Client: How does a small helical protein grip a site made of exposed strand backbone, scattered hydrophobic side chains and glycine- and proline-rich loops?

Consultant: It has to satisfy polar backbone while covering nonpolar patches. The target is the polyketide biosynthesis zinc-dependent hydrolase PksB from Spirochaetota, possibly just one domain. All structures and binding outcomes here are model predictions, with no assay behind them.

Client: The target sequence is MRIHQHFSVVGFCNTYVIGDNATKDALLIDPGHADIELIRLLEQHGYTIKAVLLTHRHSGHTEGLGLLKKLYDFTTYAYEDPRHPIIPNEILTIGPFEIFSYLVGGHSRDSVVYKIKDALFVGDALRAAALGKTHTHRLAEHLKDELNRIFSSLDPQTLIFPGHGPPSTIQSELLFNQSLR

Our 70-residue binder, the first reference, is NFFLRQLRQAYQNLKNSKVKDVDIDSVIESEARWLLKMHYERNGKKIDPKRMKKEVKELLKELKEELKKR

The predicted pose of the binder on its target:
Amino acid sequence: MRIHQHFSVVGFCNTYVIGDNATKDALLIDPGHADIELIRLLEQHGYTIKAVLLTHRHSGHTEGLGLLKKLYDFTTYAYEDPRHPIIPNEILTIGPFEIFSYLVGGHSRDSVVYKIKDALFVGDALRAAALGKTHTHRLAEHLKDELNRIFSSLDPQTLIFPGHGPPSTIQSELLFNQSLR
Amino acid sequence: NFFLRQLRQAYQNLKNSKVKDVDIDSVIESEARWLLKMHYERNGKKIDPKRMKKEVKELLKELKEELKKR
């Protein structure tokens, strides 16, 4: 498995490309912007997009879908999607990938965290050293509780890939993110 | 150079990670774009993708040269 991060200066969020070395099947997470550099990444590795996974449906995480759908053939999954829903706490198998999902809410009611092997893709639920923005204190407490529950169940060296900014680890977030306490 | 220090730190953190499945170069390039965009926005500069692409290339070239020195 190989994880690539892509951010465009005209985009809103990090897009993640997760490729399988043997099959060249790939997942995309949150294609907030589809530019020539993202297309080159896919073509240079010979990846076939099997699916797009959305952590949530804010416009900044989905704006690349229109162009990608014109260029490639793939299924889009999201929480409560009418055709291809993400079912929290179940394993979704797509090609060589096993994807586990947590419904975390808080930032938006449809916010999902994806776990693939030893990596978490948290969208806007978390940023480095901060909790994602929420509309109320109650939603912030729920998000905090869900993230702590998830993190306590996983290896502290698990990588966290946020919608914005650099990756971190569970250990780093538990030690330094005051919003989780 | 503040940008170069941040990128070097990110590179070292990823290299020292036990996770082998990460394309470190893609993360460093993304972080460079993120830092530069934040710099432009903080300073009231208009986003200019062509100029910023050149600036990112120069930052990454400088980082690569610095890392070759061990």

Round one is L14V/K20Y/V22S. The binder's Leu14 grazes target Pro167, while the backbones of its Lys20 and Val22 hydrogen-bond to target Arg2.

Consultant: Computed binding goes down sharply. Val14 still grazes Pro167, but Tyr20 and Ser22 only brush the target and lose the Arg2 bonds. The binder's loop probably sits less well.

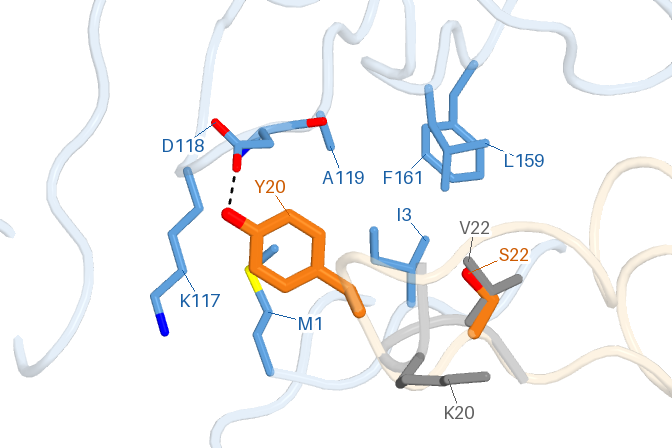
K20Y and V22S near target Met1, Ile3 and Asp118, with old side chains gray, new ones orange and target residues blue. The close-ups each come from a single predicted structure, whose polar contacts are dashed; some don't hold up in repeat predictions, and the text doesn't count them.

Client: What about S30H/P49W? Ser30 hydrogen-bonds to the target backbone from Gln5 to Phe7, and Pro49 rests on target Val10.

Consultant: Predicted affinity falls steeply, and no reliable pose emerges. Histidine may be too bulky for serine's place, though the tryptophan could also contribute.

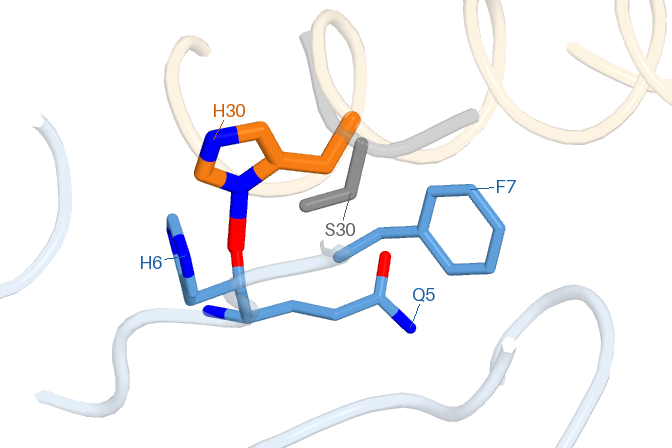
S30H beside target Gln5, His6 and Phe7.

Client: And W34Y/E41M? Trp34 lies against target Phe7 and Gly165; Glu41 has no lasting contact.

Consultant: The pair is predicted to be advantageous and becomes the reference. Tyr34 keeps both contacts and adds target His164, while Met41 makes no stable contact. The slimmer ring may fit better, but neither substitution is tested alone.

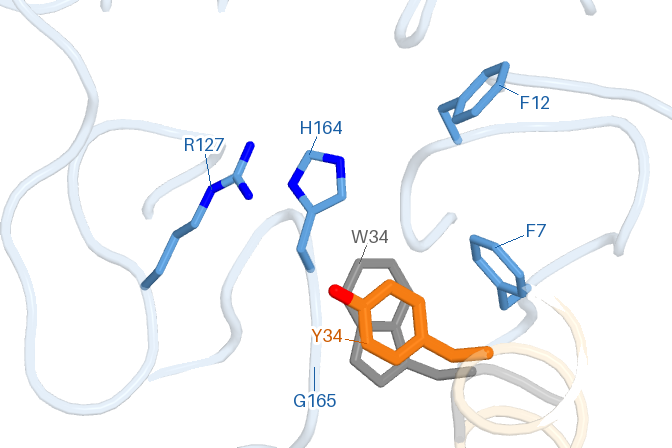
W34Y among target Phe7, His164 and Gly165.

Client: Next is E31D/Y34I/P49G. Glu31 covers target Gly165 and Pro166, Tyr34 meets Phe7, His164 and Gly165, and Pro49 touches Val9 and Val10.

Consultant: This scores far below the reference. Asp31 gains a hydrogen bond to target Gln5, but Ile34 misses His164 and Gly49 only skims Val9. The smaller side chains probably cover too little surface.

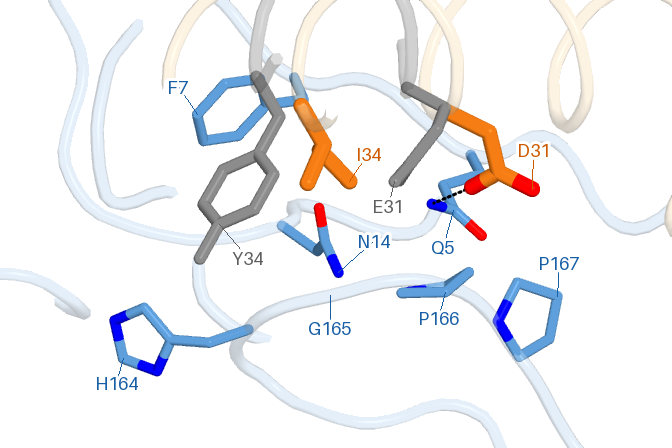
Y34I and E31D near target Gln5, Phe7, His164 and Pro166.

Client: How does D21K/V27T fare? Asp21 touches target Met1 and pairs backbones with Ile3; Val27 sits on Gln5 and Pro167.

Consultant: Predicted binding is greatly reduced. Those contacts survive, and Lys21 even adds a salt bridge to target Asp118. However, binder Val22 and Ser26 lose hydrogen bonds to the target's first strand, which may outweigh the new charge pair.

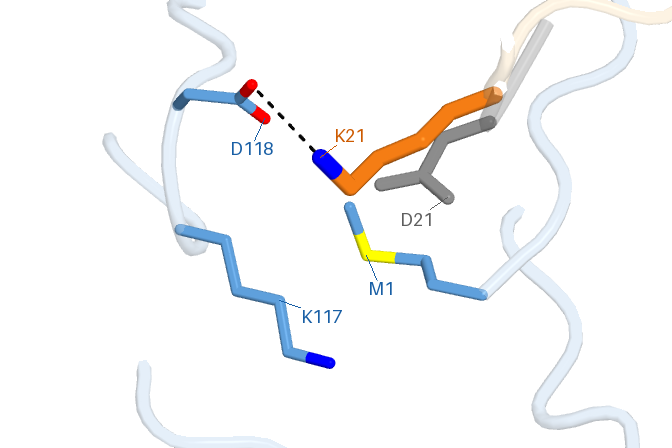
D21K beside target Met1, Lys117 and Asp118.

Client: Take S26F/Y34F. Ser26 lies on target His4 and bonds to the Gln5 backbone; Tyr34 occupies the Phe7 patch.

Consultant: Computed binding goes down a long way, leaving no convincing pose. Phe26 cannot replace serine's hydroxyl and may crowd the strand, but the loss of tyrosine's hydroxyl could matter too.

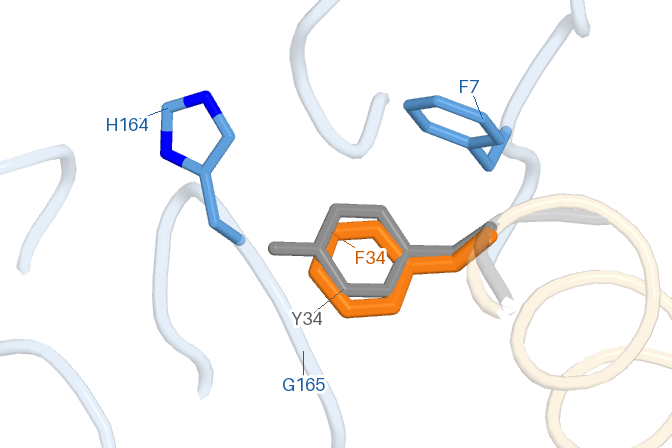
Y34F laid onto the reference pose, with target Phe7, His164 and Gly165.

Client: What of D21E/E31H? Asp21 meets target Met1 and Ile3, and Glu31 meets Gly165 and Pro166.

Consultant: Predicted binding is essentially unchanged, so the reference stays. Glu21 preserves the backbone pairing, and His31 still touches Pro166. Position 31 apparently needs no negative charge.

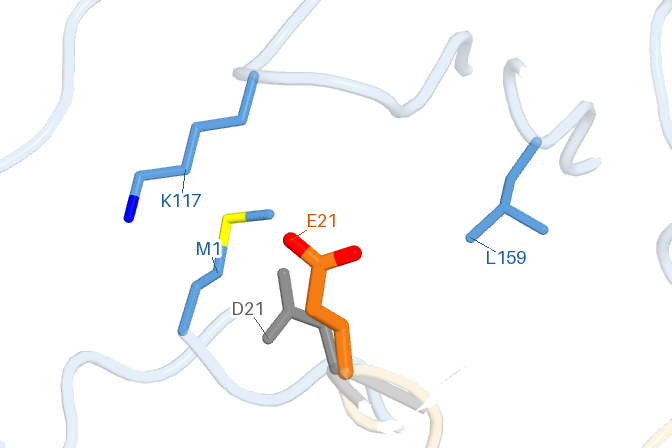
D21E near target Met1, Lys117 and Leu159.

Client: Then E31T/M52K? Glu31 rests on that same target loop, and Met52 on target Val9.

Consultant: The combination is predicted to be very damaging. Thr31 hardly reaches Pro166, and Lys52 still touches Val9, bringing charge to a hydrophobic spot. Threonine's poor fit in helices may also count.

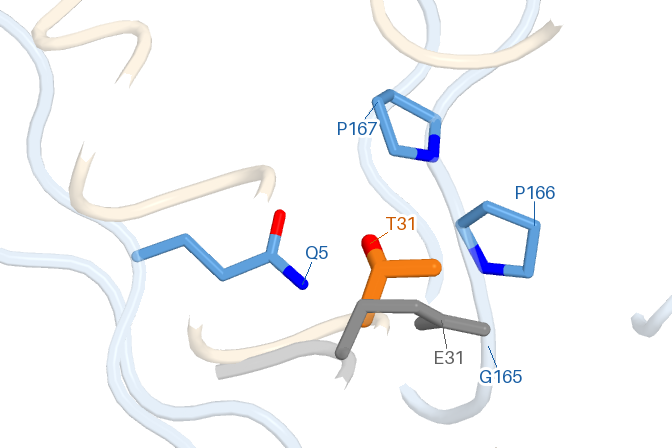
E31T near target Gln5, Gly165, Pro166 and Pro167.

Client: Consider V19F/S26F/K37R. Val19 touches target Leu159, Ser26 meets His4 and Gln5, and Lys37 lies across Phe7 and Val9, bonding to the Val9 and Gly11 backbone.

Consultant: Predicted affinity falls heavily, with no dependable pose. Phe26 is suspect again, although all three replacements are larger and any might obstruct the fit.

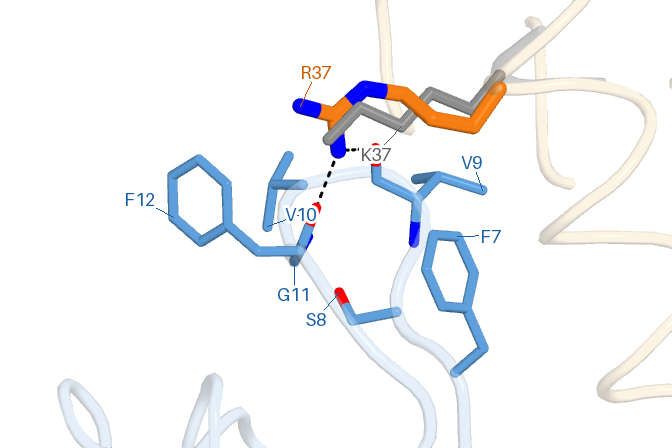
K37R beside the target stretch from Phe7 to Phe12.

Client: And V22Q/E31V/Y34N? Val22's backbone bonds to target Arg2, while Glu31 and Tyr34 together cover His164 to Pro166, with Tyr34 also on Phe7.

Consultant: It scores well below the reference, and its placement is uncertain. Losing the aromatic ring is a plausible cause, inseparable here from the other changes.

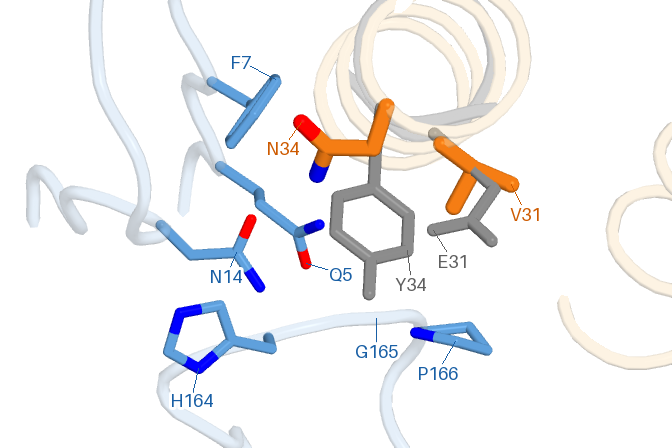
Y34N and E31V laid onto the reference pose, near target Phe7, His164 and Pro166.

Client: What happens with N13M/I47L/M52F? Asn13 has no persistent contact; Ile47 and Met52 both touch target Val9.

Consultant: Predicted binding is improved, and all three carry forward in the new reference. Met13 reaches target Leu159, Pro167 and Ser168, and binder Leu14 now settles on Leu159 and Pro167. Leu47 and Phe52 keep Val9 covered. Extra hydrophobic burial is the likely reason, though the credit belongs to the set.

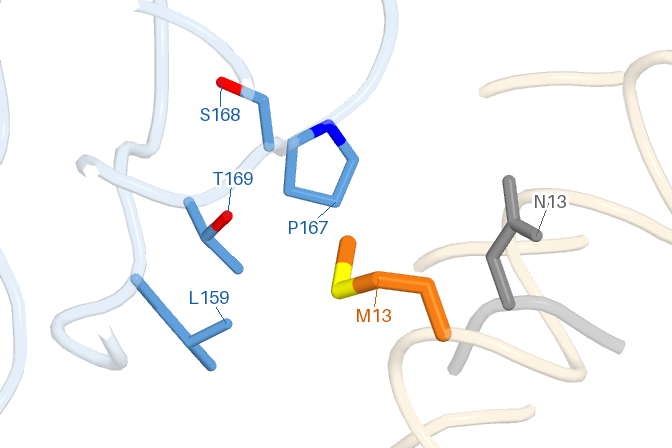
N13M beside target Leu159, Pro167 and Ser168.

Client: Now S26T/Y34F. Ser26 holds target His4 and Gln5, and Tyr34 holds Phe7, His164 and Gly165.

Consultant: Computed binding goes down markedly, and the binder adopts a different pose. Thr26 has no steady partner, while Phe34 lands on target Ile36, Ile39 and Arg40. Even these conservative changes seem to upset the fit, but Phe34 always accompanies a change at 26, so the cause stays open.

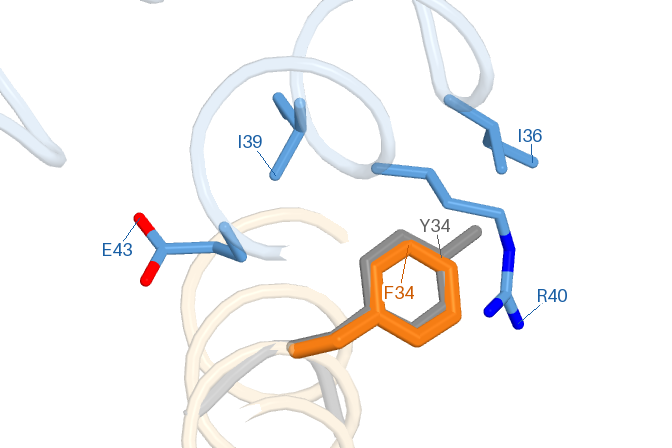
Y34F with the reference laid onto the variant's pose, near target Ile36, Ile39 and Arg40.

Client: How about K20M/E31N? Lys20 currently has no steady contact, and Glu31 lies on target Gly165 and Pro166.

Consultant: The pair is predicted to be tolerated, without displacing the reference. Met20 nestles among target residues including Met1, Ile3 and Leu159, and Asn31 bonds to Gln5 while keeping Pro166. Nearby losses, such as binder Val22 leaving target Phe161, may offset those gains.

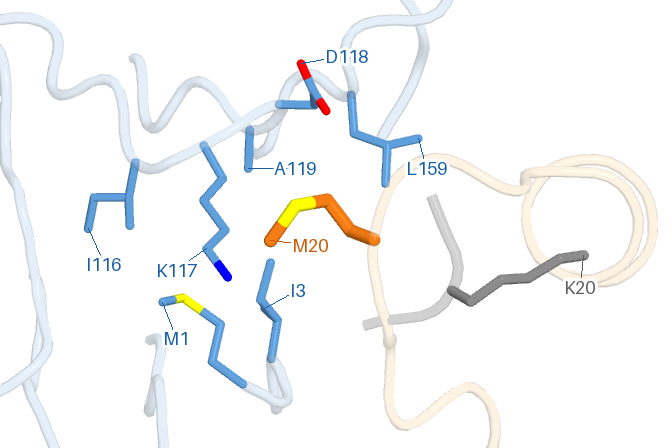
K20M among target Met1, Ile3, Asp118 and Leu159.

Client: And V19A/E31N/L67I? Val19 touches target Asp118 and Leu159, Glu31 touches Gly165 and Pro166, and Leu67 has no regular partner.

Consultant: Predicted affinity falls. Ala19 keeps Leu159 but loses Asp118, Asn31 behaves as before, and Ile67 makes no lasting contact. Since the previous round tolerates Asn31, suspicion shifts to the smaller alanine or an indirect effect of Ile67.

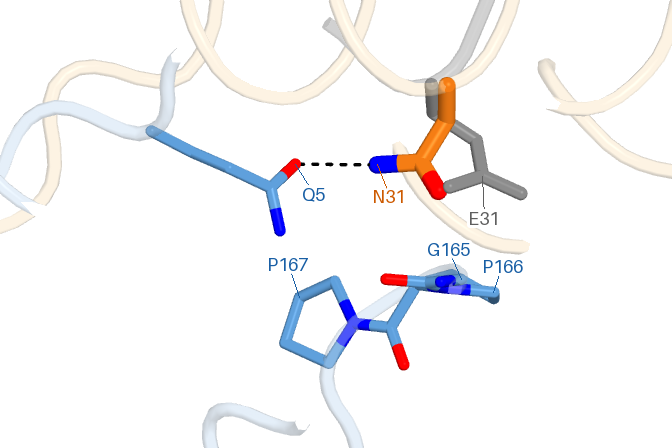
E31N near target Gln5, Gly165 and Pro166.

Client: What does S17H/P49F do? Ser17 skims target Leu159, and Pro49 now has no consistent contact.

Consultant: It scores about level with the reference, which stands. His17 touches Leu159 and bonds to the target's Gln157 backbone, but binder Leu14 loses Leu159, perhaps an even trade. Phe49 finds no steady partner.

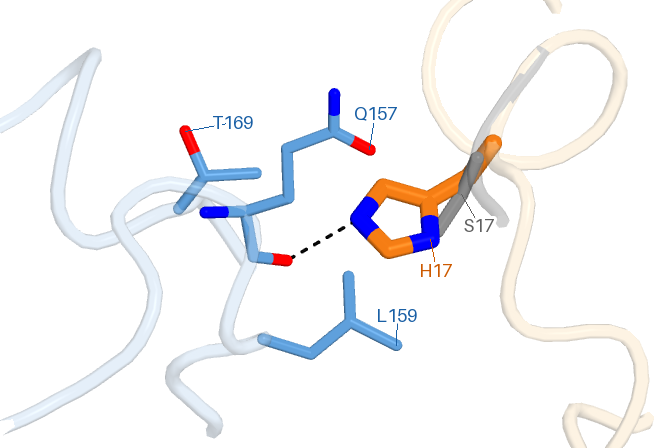
S17H beside target Gln157, Leu159 and Thr169.

Client: Take D23L/E31S/Y34L. Asp23 touches target Arg2, pairs backbones with Ile3 and hydrogen-bonds to His4; Glu31 and Tyr34 cover the loop around Gly165.

Consultant: Predicted binding is drastically reduced, and no trustworthy pose remains. Leucine has no polar side chain to offer His4 and no ring to offer Phe7, so two anchors may weaken together.

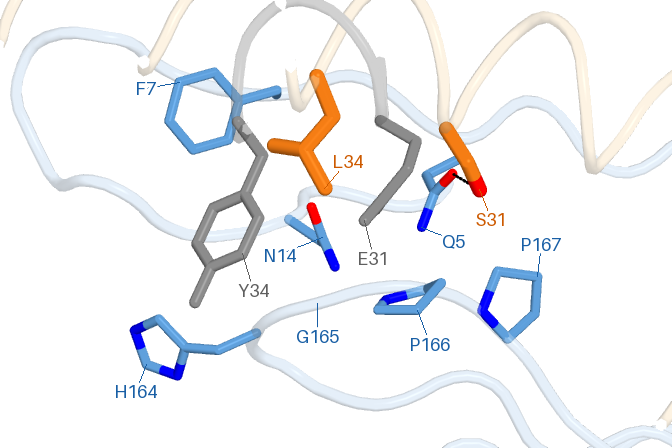
Y34L and E31S near target Phe7, His164, Gly165 and Pro166.

Client: Which design is best overall?

Consultant: The one carrying N13M/W34Y/E41M/I47L/M52F. It scores above the start, with a confidently predicted interface in which Met41 now touches target Phe12.

Its sequence is NFFLRQLRQAYQMLKNSKVKDVDIDSVIESEARYLLKMHYMRNGKKLDPKRFKKEVKELLKELKEELKKR

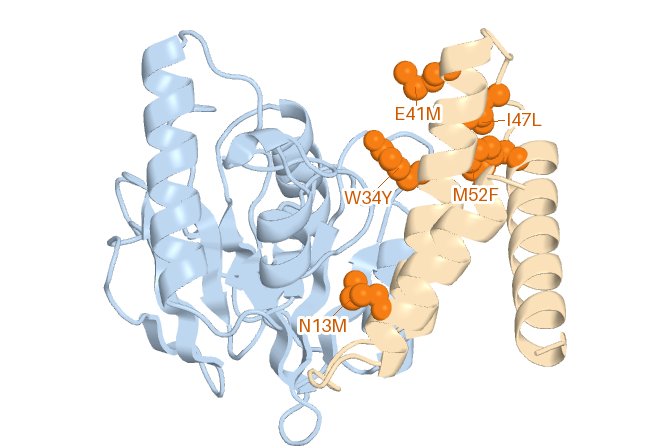
The final complex, with the target pale blue, the binder pale orange and side chains changed from the start as orange spheres.

Client: So what does this target want from a binder?

Consultant: The predictions favor a polar track along its first strand. Binder Asp21 and Asp23 pair backbones with target Ile3, and small Ser26 and Ser30 bond to the backbone at Gln5 and Phe7. Binder Arg33 and Lys37 extend that track to target Gly11.

Around it, they favor nonpolar cover: an aromatic at binder position 34, best as tyrosine, against target Phe7 and His164; binder Met13, Leu14, Val19 and Val27 over the Leu159 and Pro167 patch; and binder Leu47 and Phe52 on target Val9. Binder position 31 accepts glutamate, histidine or asparagine against target Pro166.

They argue against bulk at binder positions 26 and 30, losing the ring at 34, and lysine at 21 or 52. Because substitutions always come in groups, each warning is an inference, and extra contacts alone do not guarantee better predicted binding.